Biochemist: The target is a type II toxin-antitoxin system RelE/ParE family toxin from Bacteroidia.

Target sequence: MSGFVLKEIEEIKGSKYDFYKLEIDGNCAFDEFENKICSNKQHLSEFTTLLSYAQHYANGERIPDKKLKPIYLKIKDVSTFEFRSKHLRIYFFCTSSNPDRIIALCGYKNRQKSDISSLTSIVKRYLID

Starting minibinder sequence: NSLTSEEIEDIIDLIVENIKEDHGDDGGLTERQYRYLNTAVRALALILGRPKGVEKRDVYEAARRVAERLQ

The two are predicted to dock like this:
Amino acid sequence: MSGFVLKEIEEIKGSKYDFYKLEIDGNCAFDEFENKICSNKQHLSEFTTLLSYAQHYANGERIPDKKLKPIYLKIKDVSTFEFRSKHLRIYFFCTSSNPDRIIALCGYKNRQKSDISSLTSIVKRYLID
Amino acid sequence: NSLTSEEIEDIIDLIVENIKEDHGDDGGLTERQYRYLNTAVRALALILGRPKGVEKRDVYEAARRVAERLQ
């Protein structure tokens, strides 16, 4: 059966919010993307800048609107967001009053429409599970 | 010979302070930008150290790469 697991993210230690990466049936989109970026190296420092935004968010700091934007997915009781850089996106969601922030997907800006469709499916499945 | 989290943060703090000193009053980043520098270096050092753990050279290499991106 499907298994959804929340795993800690070594790079992000927050005092106010807890970020988790989502593993679905043993596959973690965050880890896969991180490995891809590390292999390529072209956008590695850009990726760590996004992780820095997530770290400061997790400490309760405000992140400028250009770097963090909400996404409207038409899913009840879920708030979805993206951290933004020139080429990269990290997508996370949360449910009402829960301090957990769940990174469900990462990707390149030029794949954003496809990624948002995948993100919608992931969030809907997570809520049923 | 992996560094602990505290050791990593201490080395990063020292590197960031040296960068601040080198830039002086006119060439520096905002305090928020220096905090982002600190946390970005930590994230990259953790990545560079996998799977064996973070060594001192990983922290210095991470700092070099992140600092280059700011210029």
């Amino acid at each position: 059966m499907s298994g959804f697991v929340l795993k800690e993210i070594e790079e992000i230690k927050g005092s106010k919010y807890d970020f988790y990466k989502l593993e679905i049936d043993g596959n973690c989109a965050f880890d896969e993307f991180e490995n891809k970026i590390c292999s390529n190296k072209q956008h590695l420092s850009e990726f760590t800048t996004l992780l820095s935004y997530a770290q400061h968010y997790a400490n309760g700091e405000r992140i400028p609107d250009k770097k963090l934007k909400p996404i409207y997915l038409k899913i009840k009781d879920v708030s979805t967001f993206e951290f933004r850089s020139k080429h990269l996106r990290i997508y996370f969601f949360c449910t009402s009053s829960n301090p957990d922030r769940i990174i469900a997907l990462c990707g390149y800006k030029n794949r954003q429409k496809s990624d948002i469709s995948s993100l919608t499916s992931i969030v809907k499945r997570y809520l049923i599970d | 010979n992996s560094l602990t989290s505290e050791e990593i943060e201490d080395i990063i703090d020292l590197i960031v302070e040296n960068i601040k000193e080198d830039h002086g009053d006119d060439g520096g980043l905002t305090e928020r930008q220096y905090r982002y520098l600190n946390t970005a270096v930590r994230a990259l050092a953790l990545i560079l150290g996998r799977p064996k753990g973070v060594e001192k050279r990983d922290v210095y290499e991470a700092a070099r790469r992140v600092a280059e991106r700011l210029q």

Structural biologist: All structures and outcomes here come from computational predictions assessed at the binding interface, not from measurements.

Biochemist: What does L44Y+I47E+R65E+R69E do to the starting binder, our initial baseline?

Structural biologist: Predicted affinity falls sharply, and no reliable pose emerges. In the baseline, binder L44 rests against target L44 and T48, and binder I47 against target E34, L44 and F47. The variant puts glutamates where binder I47 faces target E34 and binder R69 faces target E46, so charge repulsion is a plausible cause.

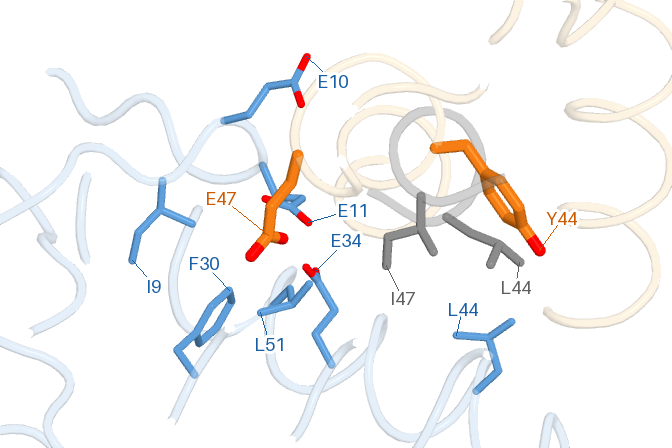
I47E and L44Y overlaid on the baseline pose near target E34 and L44, with old side chains gray, new ones orange and target residues blue. Each close-up shows one of several predicted models, with close polar atoms joined by dashes; the discussion ignores those that don't recur across predictions.

Biochemist: How does R42V+A43Q+I47S fare?

Structural biologist: It brings a large fall in predicted affinity, with no dependable pose. Binder R42 hydrogen-bonds to the backbone of target E11, which a valine side chain cannot do. Glutamine may also crowd the spot where binder A43 meets target E11, T48 and L51, while serine offers less packing surface than isoleucine.

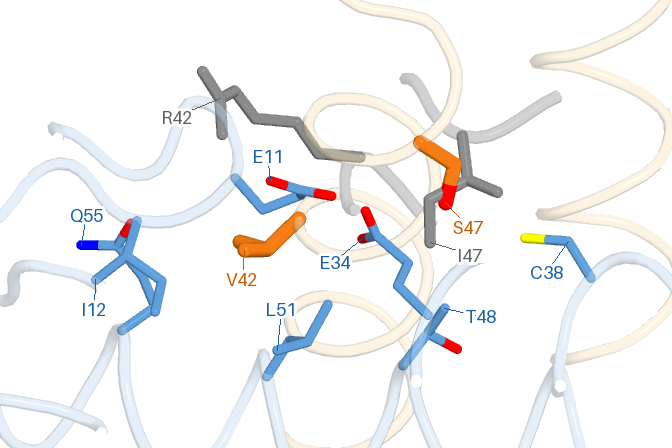
I47S and R42V overlaid on the baseline pose near target E11 and E34.

Biochemist: And S5E+A40V?

Structural biologist: Predicted affinity drops steeply, leaving the binder's placement uncertain. Binder S5 has no lasting target contact, and A40, in the second helix, only grazes target T48 and S52. Branched valine may fit poorly there, though the edits aren't tested separately.

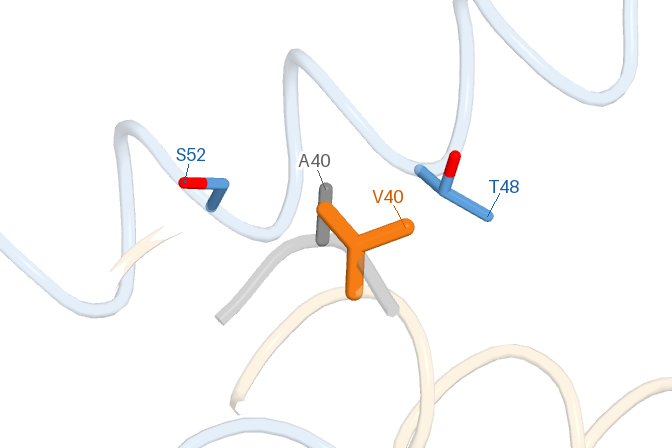
A40V beside target T48 and S52.

Biochemist: What about A40V+R50F?

Structural biologist: The fall in predicted affinity is large, and the pose is unresolved. Binder R50 forms salt bridges with target E10, E11 and E34. Phenylalanine cannot pair with that acidic cluster, but the valine could be responsible too.

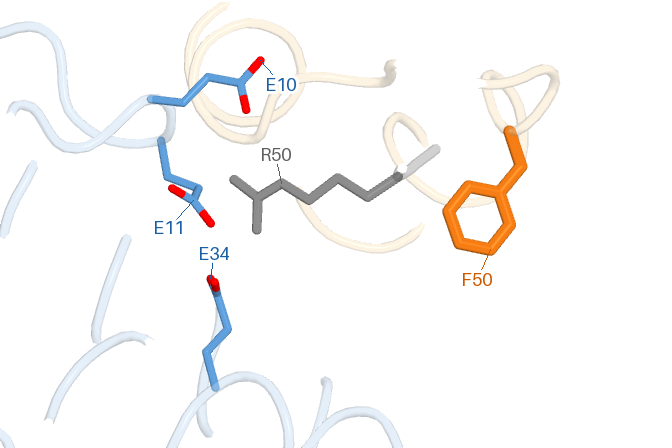
R50F overlaid on the baseline pose near target E10, E11 and E34.

Biochemist: What happens with T39S+L44N+R50N?

Structural biologist: Predicted affinity falls a long way, with no trustworthy pose. Binder T39 hydrogen-bonds to target S52 and H56 and nestles against Q55. Serine keeps its hydroxyl but lacks the methyl. The asparagines remove both a hydrophobic partner for target L44 and a positive charge at the acidic cluster, and either might matter.

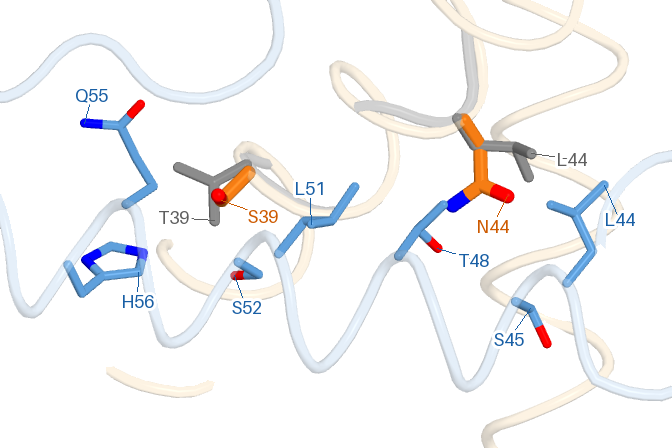
T39S and L44N overlaid on the baseline pose near target L44, T48, S52 and H56.

Biochemist: Where does D10E+Y36L lead?

Structural biologist: Predicted affinity rises sharply, making this the baseline. Binder L36 keeps the tyrosine's backbone hydrogen bond to target S52 and its packing on Y53 and H56, and now also leans on S52. Binder R32 gains a hydrogen bond to the target's R62 backbone, although binder R42 loses its own to target E11. Binder position 10 has no steady contact either way, so the smaller leucine may let the helix settle better, but that is an inference.

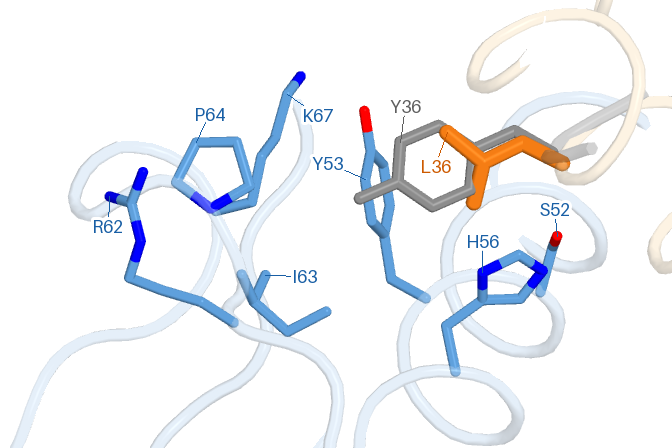
Y36L beside target S52, Y53 and H56.

Biochemist: What comes of T39L+A43Y+G53Q+V54K?

Structural biologist: Predicted affinity is far lower, and no convincing pose appears. Leucine cannot make binder T39's hydrogen bond to target H56, and tyrosine adds bulk beside target E11. In the binder's loop, G53 bonds through its backbone to target K41, and V54 touches target C38 and L44. Losing glycine's flexibility or charging that hydrophobic contact could also hurt.

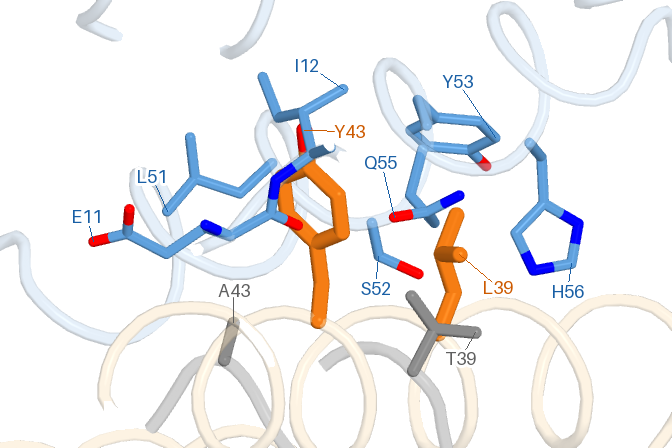
T39L and A43Y overlaid on the baseline pose near target E11, L51 and H56.

Biochemist: How about L36F+I47T?

Structural biologist: This pair lowers predicted affinity greatly and yields no reliable pose. Binder L36 lies against target S52, Y53 and H56, and binder I47 against target F47. Enlarging one side chain while making the other smaller and polar may upset the fit in this background, without ruling out either residue.

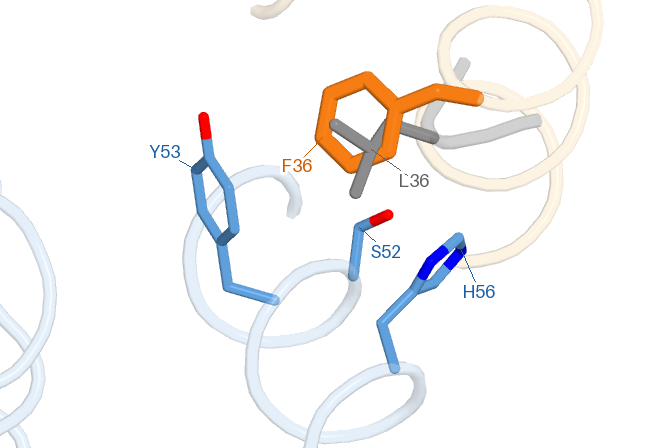
L36F overlaid on the baseline pose near target S52, Y53 and H56.

Biochemist: And R32D+A40Q?

Structural biologist: Predicted affinity falls. Binder Q40 reaches farther than alanine, hydrogen-bonding to target T49 and S52, but D32 gives up the arginine's bond to the target's R62 backbone. The pose shifts, and binder L36 loses hold of target S52. The new bonds apparently don't cover those losses.

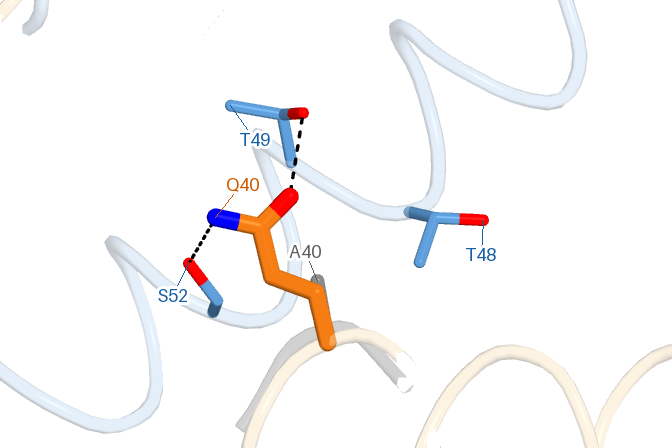
A40Q beside target T48, T49 and S52.

Biochemist: What does R35Q+A40G give?

Structural biologist: A steep decline in predicted affinity, with the pose in doubt. Binder R35 rests on target H56 and pairs with target E61, a salt bridge that neutral glutamine cannot form. Glycine, facing target T48 and S52, may loosen the binder's helix.

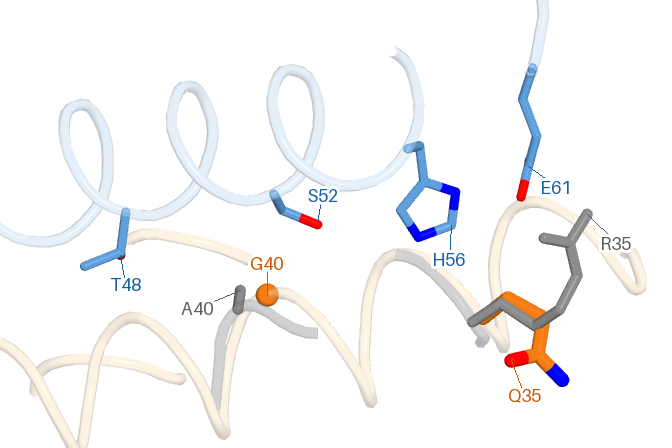
R35Q and A40G overlaid on the baseline pose near target S52, H56 and E61.

Biochemist: How does L29F+L36F+L44I turn out?

Structural biologist: Predicted affinity falls heavily, and the binder has no settled placement. Binder L29 is a loop residue without steady target contact, while isoleucine changes the shape presented to target L44 and T48. Phenylalanine at binder 36 again comes with other edits, so the contacts don't identify a cause.

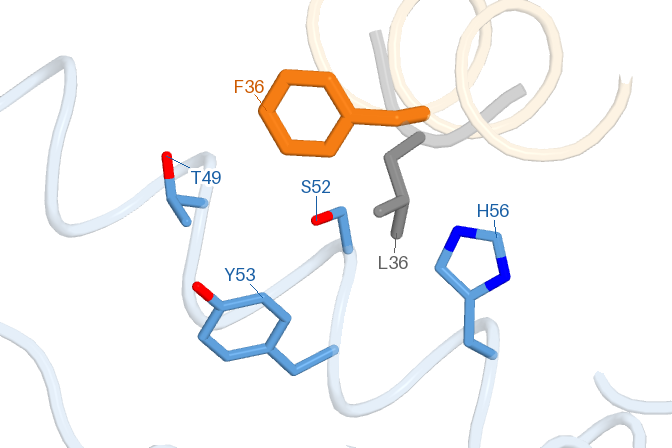
L36F beside target S52, Y53 and H56.

Biochemist: What about L36Q+A40K+R65H+R69H?

Structural biologist: The loss in predicted affinity is large. Binder K40 gains a hydrogen bond to target T49, but Q36 lacks leucine's packing on target Y53, and binder T39 stops packing on target S52 and H56. In the third helix, binder H69 lacks the arginine's bond to target S45. The long lysine may be prying the surfaces apart.

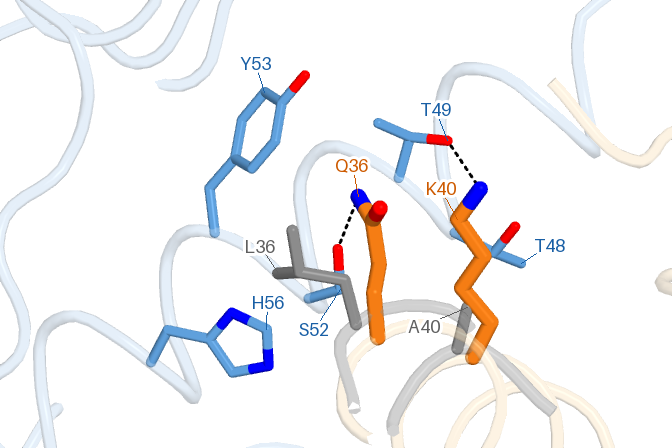
L36Q and A40K near target T49, S52, Y53 and H56.

Biochemist: And A40H+I47H?

Structural biologist: Predicted affinity plunges, and no credible pose remains. One histidine replaces the small alanine facing target T48 and S52, and the other replaces the isoleucine on target F47. Rigid, polar rings may suit neither spot.

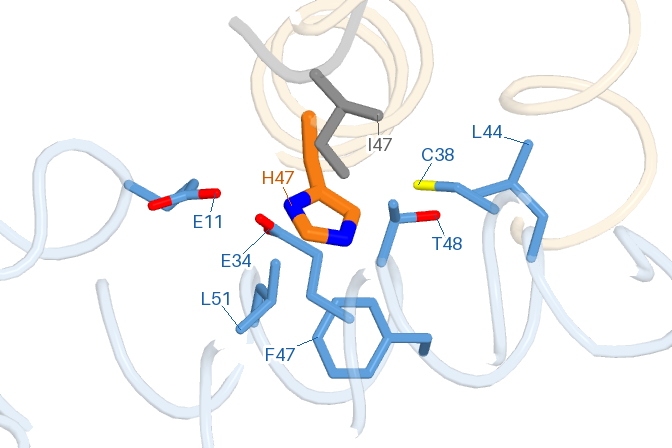
I47H overlaid on the baseline pose near target E34, L44 and F47.

Biochemist: What happens with R35K+L46K+I47T+P51V?

Structural biologist: Predicted affinity rises, and this becomes the baseline. Binder T47 trades isoleucine's contact with target F47 for a hydrogen bond to target E34, and V51 packs against target E34, N35 and C38, where proline made no steady contact. Binder K46 bonds to the target's E10 backbone, while K35 stays on target H56 but loses the salt bridge to E61.

The pose shifts, and binder E7 and E10 pair with target K41. Since I47T also appears in a losing variant, its value probably depends on the accompanying edits.

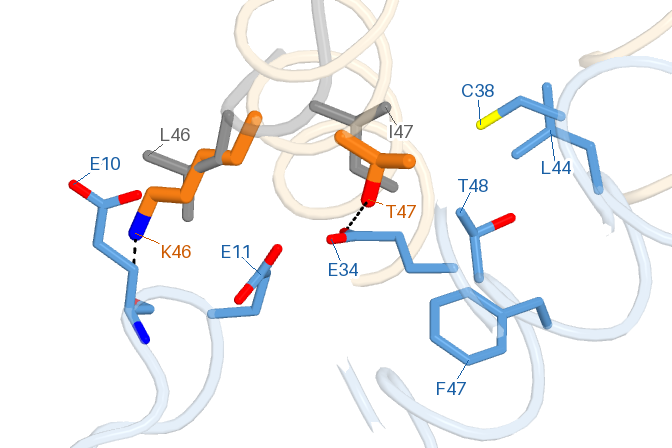
I47T and L46K near target E10, E11 and E34.

Biochemist: How does N18D+T39S+A40I fare?

Structural biologist: Predicted affinity falls markedly. Binder N18, in the first helix, hydrogen-bonds to target S45 and T49, whereas aspartate only brushes the surface near acidic target E46. Binder S39 still makes hydrogen bonds but loses threonine's packing, and I40 presses on target T48, T49 and S52. Losing the amide, a hydrogen-bond donor, may outweigh that added contact.

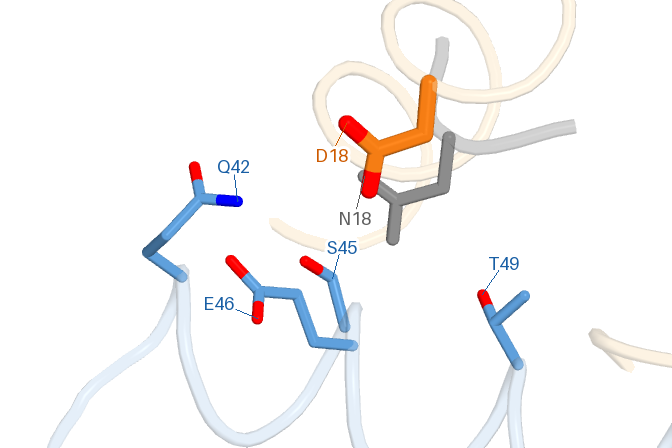
N18D beside target S45, E46 and T49.

Biochemist: What comes of E7F+I11E+I15K?

Structural biologist: There is a large drop in predicted affinity, with no dependable pose. Phenylalanine cannot keep binder E7's salt bridge to target K41. Binder I11 packs against target K41, L44 and S45, and binder I15 against S45, so charging both probably spoils the first helix's hydrophobic face.

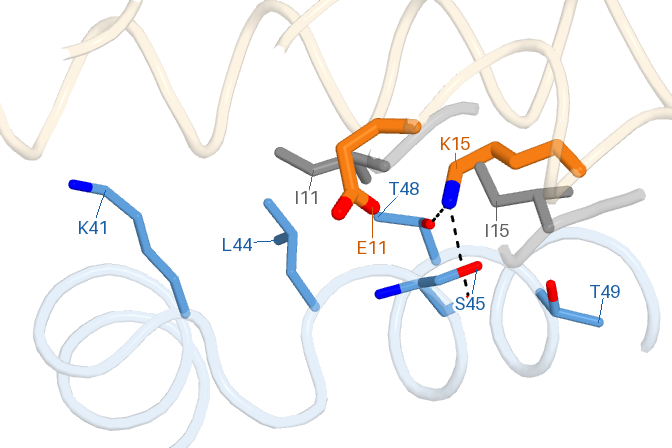
I15K and I11E overlaid on the baseline pose near target K41, L44 and S45.

Biochemist: And D25T+L36F+K46L?

Structural biologist: Predicted affinity goes up, giving a new baseline. Binder F36 keeps the contacts with target S52, Y53 and H56 and extends to I63. The restored binder L46 still packs on target E10 and E11, and binder R42 takes over the bond to that E10's backbone. Binder 25 has no steady contact before or after. The shifted pose may accommodate phenylalanine better than the earlier one, though no variant isolates it.

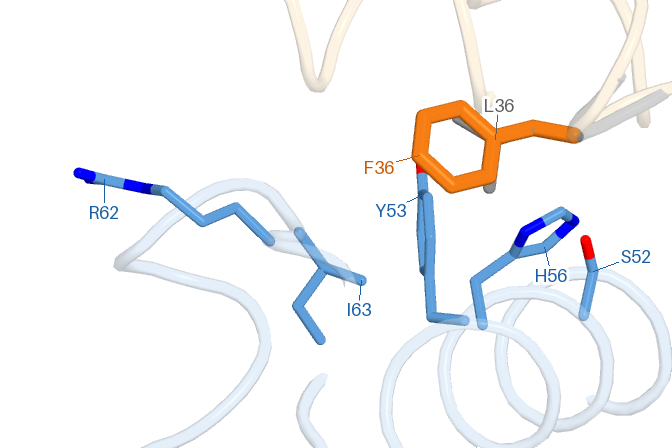
L36F beside target Y53, H56 and I63.

Biochemist: What does R32N+F36N+T39Q do?

Structural biologist: Predicted affinity is essentially unchanged, so the baseline stays. Binder N32 loses the bond to the target's R62 backbone. Binder N36 gives up target I63 and the backbone bond to S52, but keeps its packing on Y53 and H56 and hydrogen-bonds to H56, as does binder Q39. The polar contact gained may offset the losses.

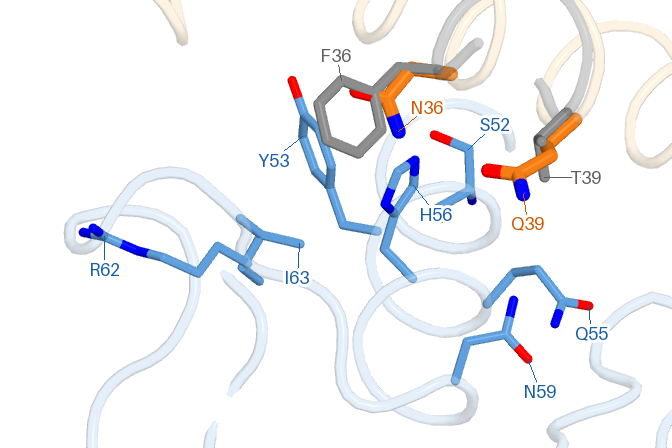
F36N and T39Q near target S52, Y53, Q55 and H56.

Biochemist: Which design is best overall?

Structural biologist: The one carrying D10E+D25T+R35K+Y36F+I47T+P51V relative to the start. Its predicted affinity is far higher, and its interface is modelled with confidence.

Final sequence: NSLTSEEIEEIIDLIVENIKEDHGTDGGLTERQYKFLNTAVRALALTLGRVKGVEKRDVYEAARRVAERLQ

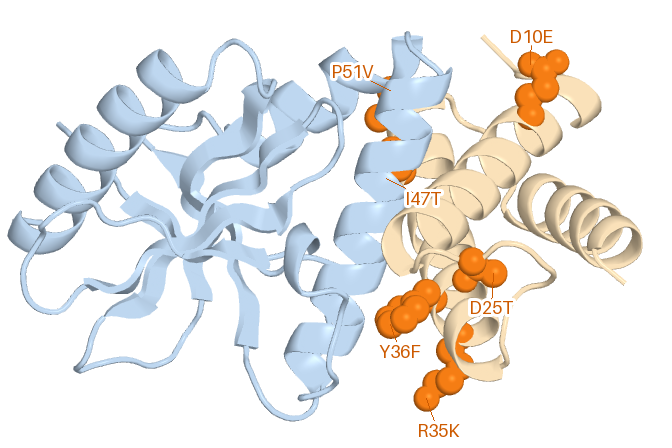
The final complex, with the target pale blue, the binder pale orange and side chains that differ from the start as orange spheres.

Biochemist: So what does this target want from a binder?

Structural biologist: The predictions favor two binder helices lying along the target's helix from K41 to H56, though the combined edits leave individual preferences tentative. On the binder's first helix, they favor acidic E7 and E10 beside target K41, hydrophobic I11, L14 and I15 near target S45, and the N18 amide bonding to target S45 and T49. Binder D22 adds a salt bridge to target K67.

On the second helix, binder 36 should cover target Y53 and H56. Leucine or phenylalanine can serve, depending on context, and asparagine is tolerated alongside R32N+T39Q. Binder 39 suits threonine, or glutamine in that combination, hydrogen-bonding to target H56. Farther along, the predictions favor small A43, leucine at 44, positive R50 facing target E10, E11 and E34, and T47 together with V51 near target E34.

They argue against putting acids beside the target's glutamates, charging the hydrophobic faces, or replacing binder A40: every variant that changes it loses predicted affinity, even when it adds contacts.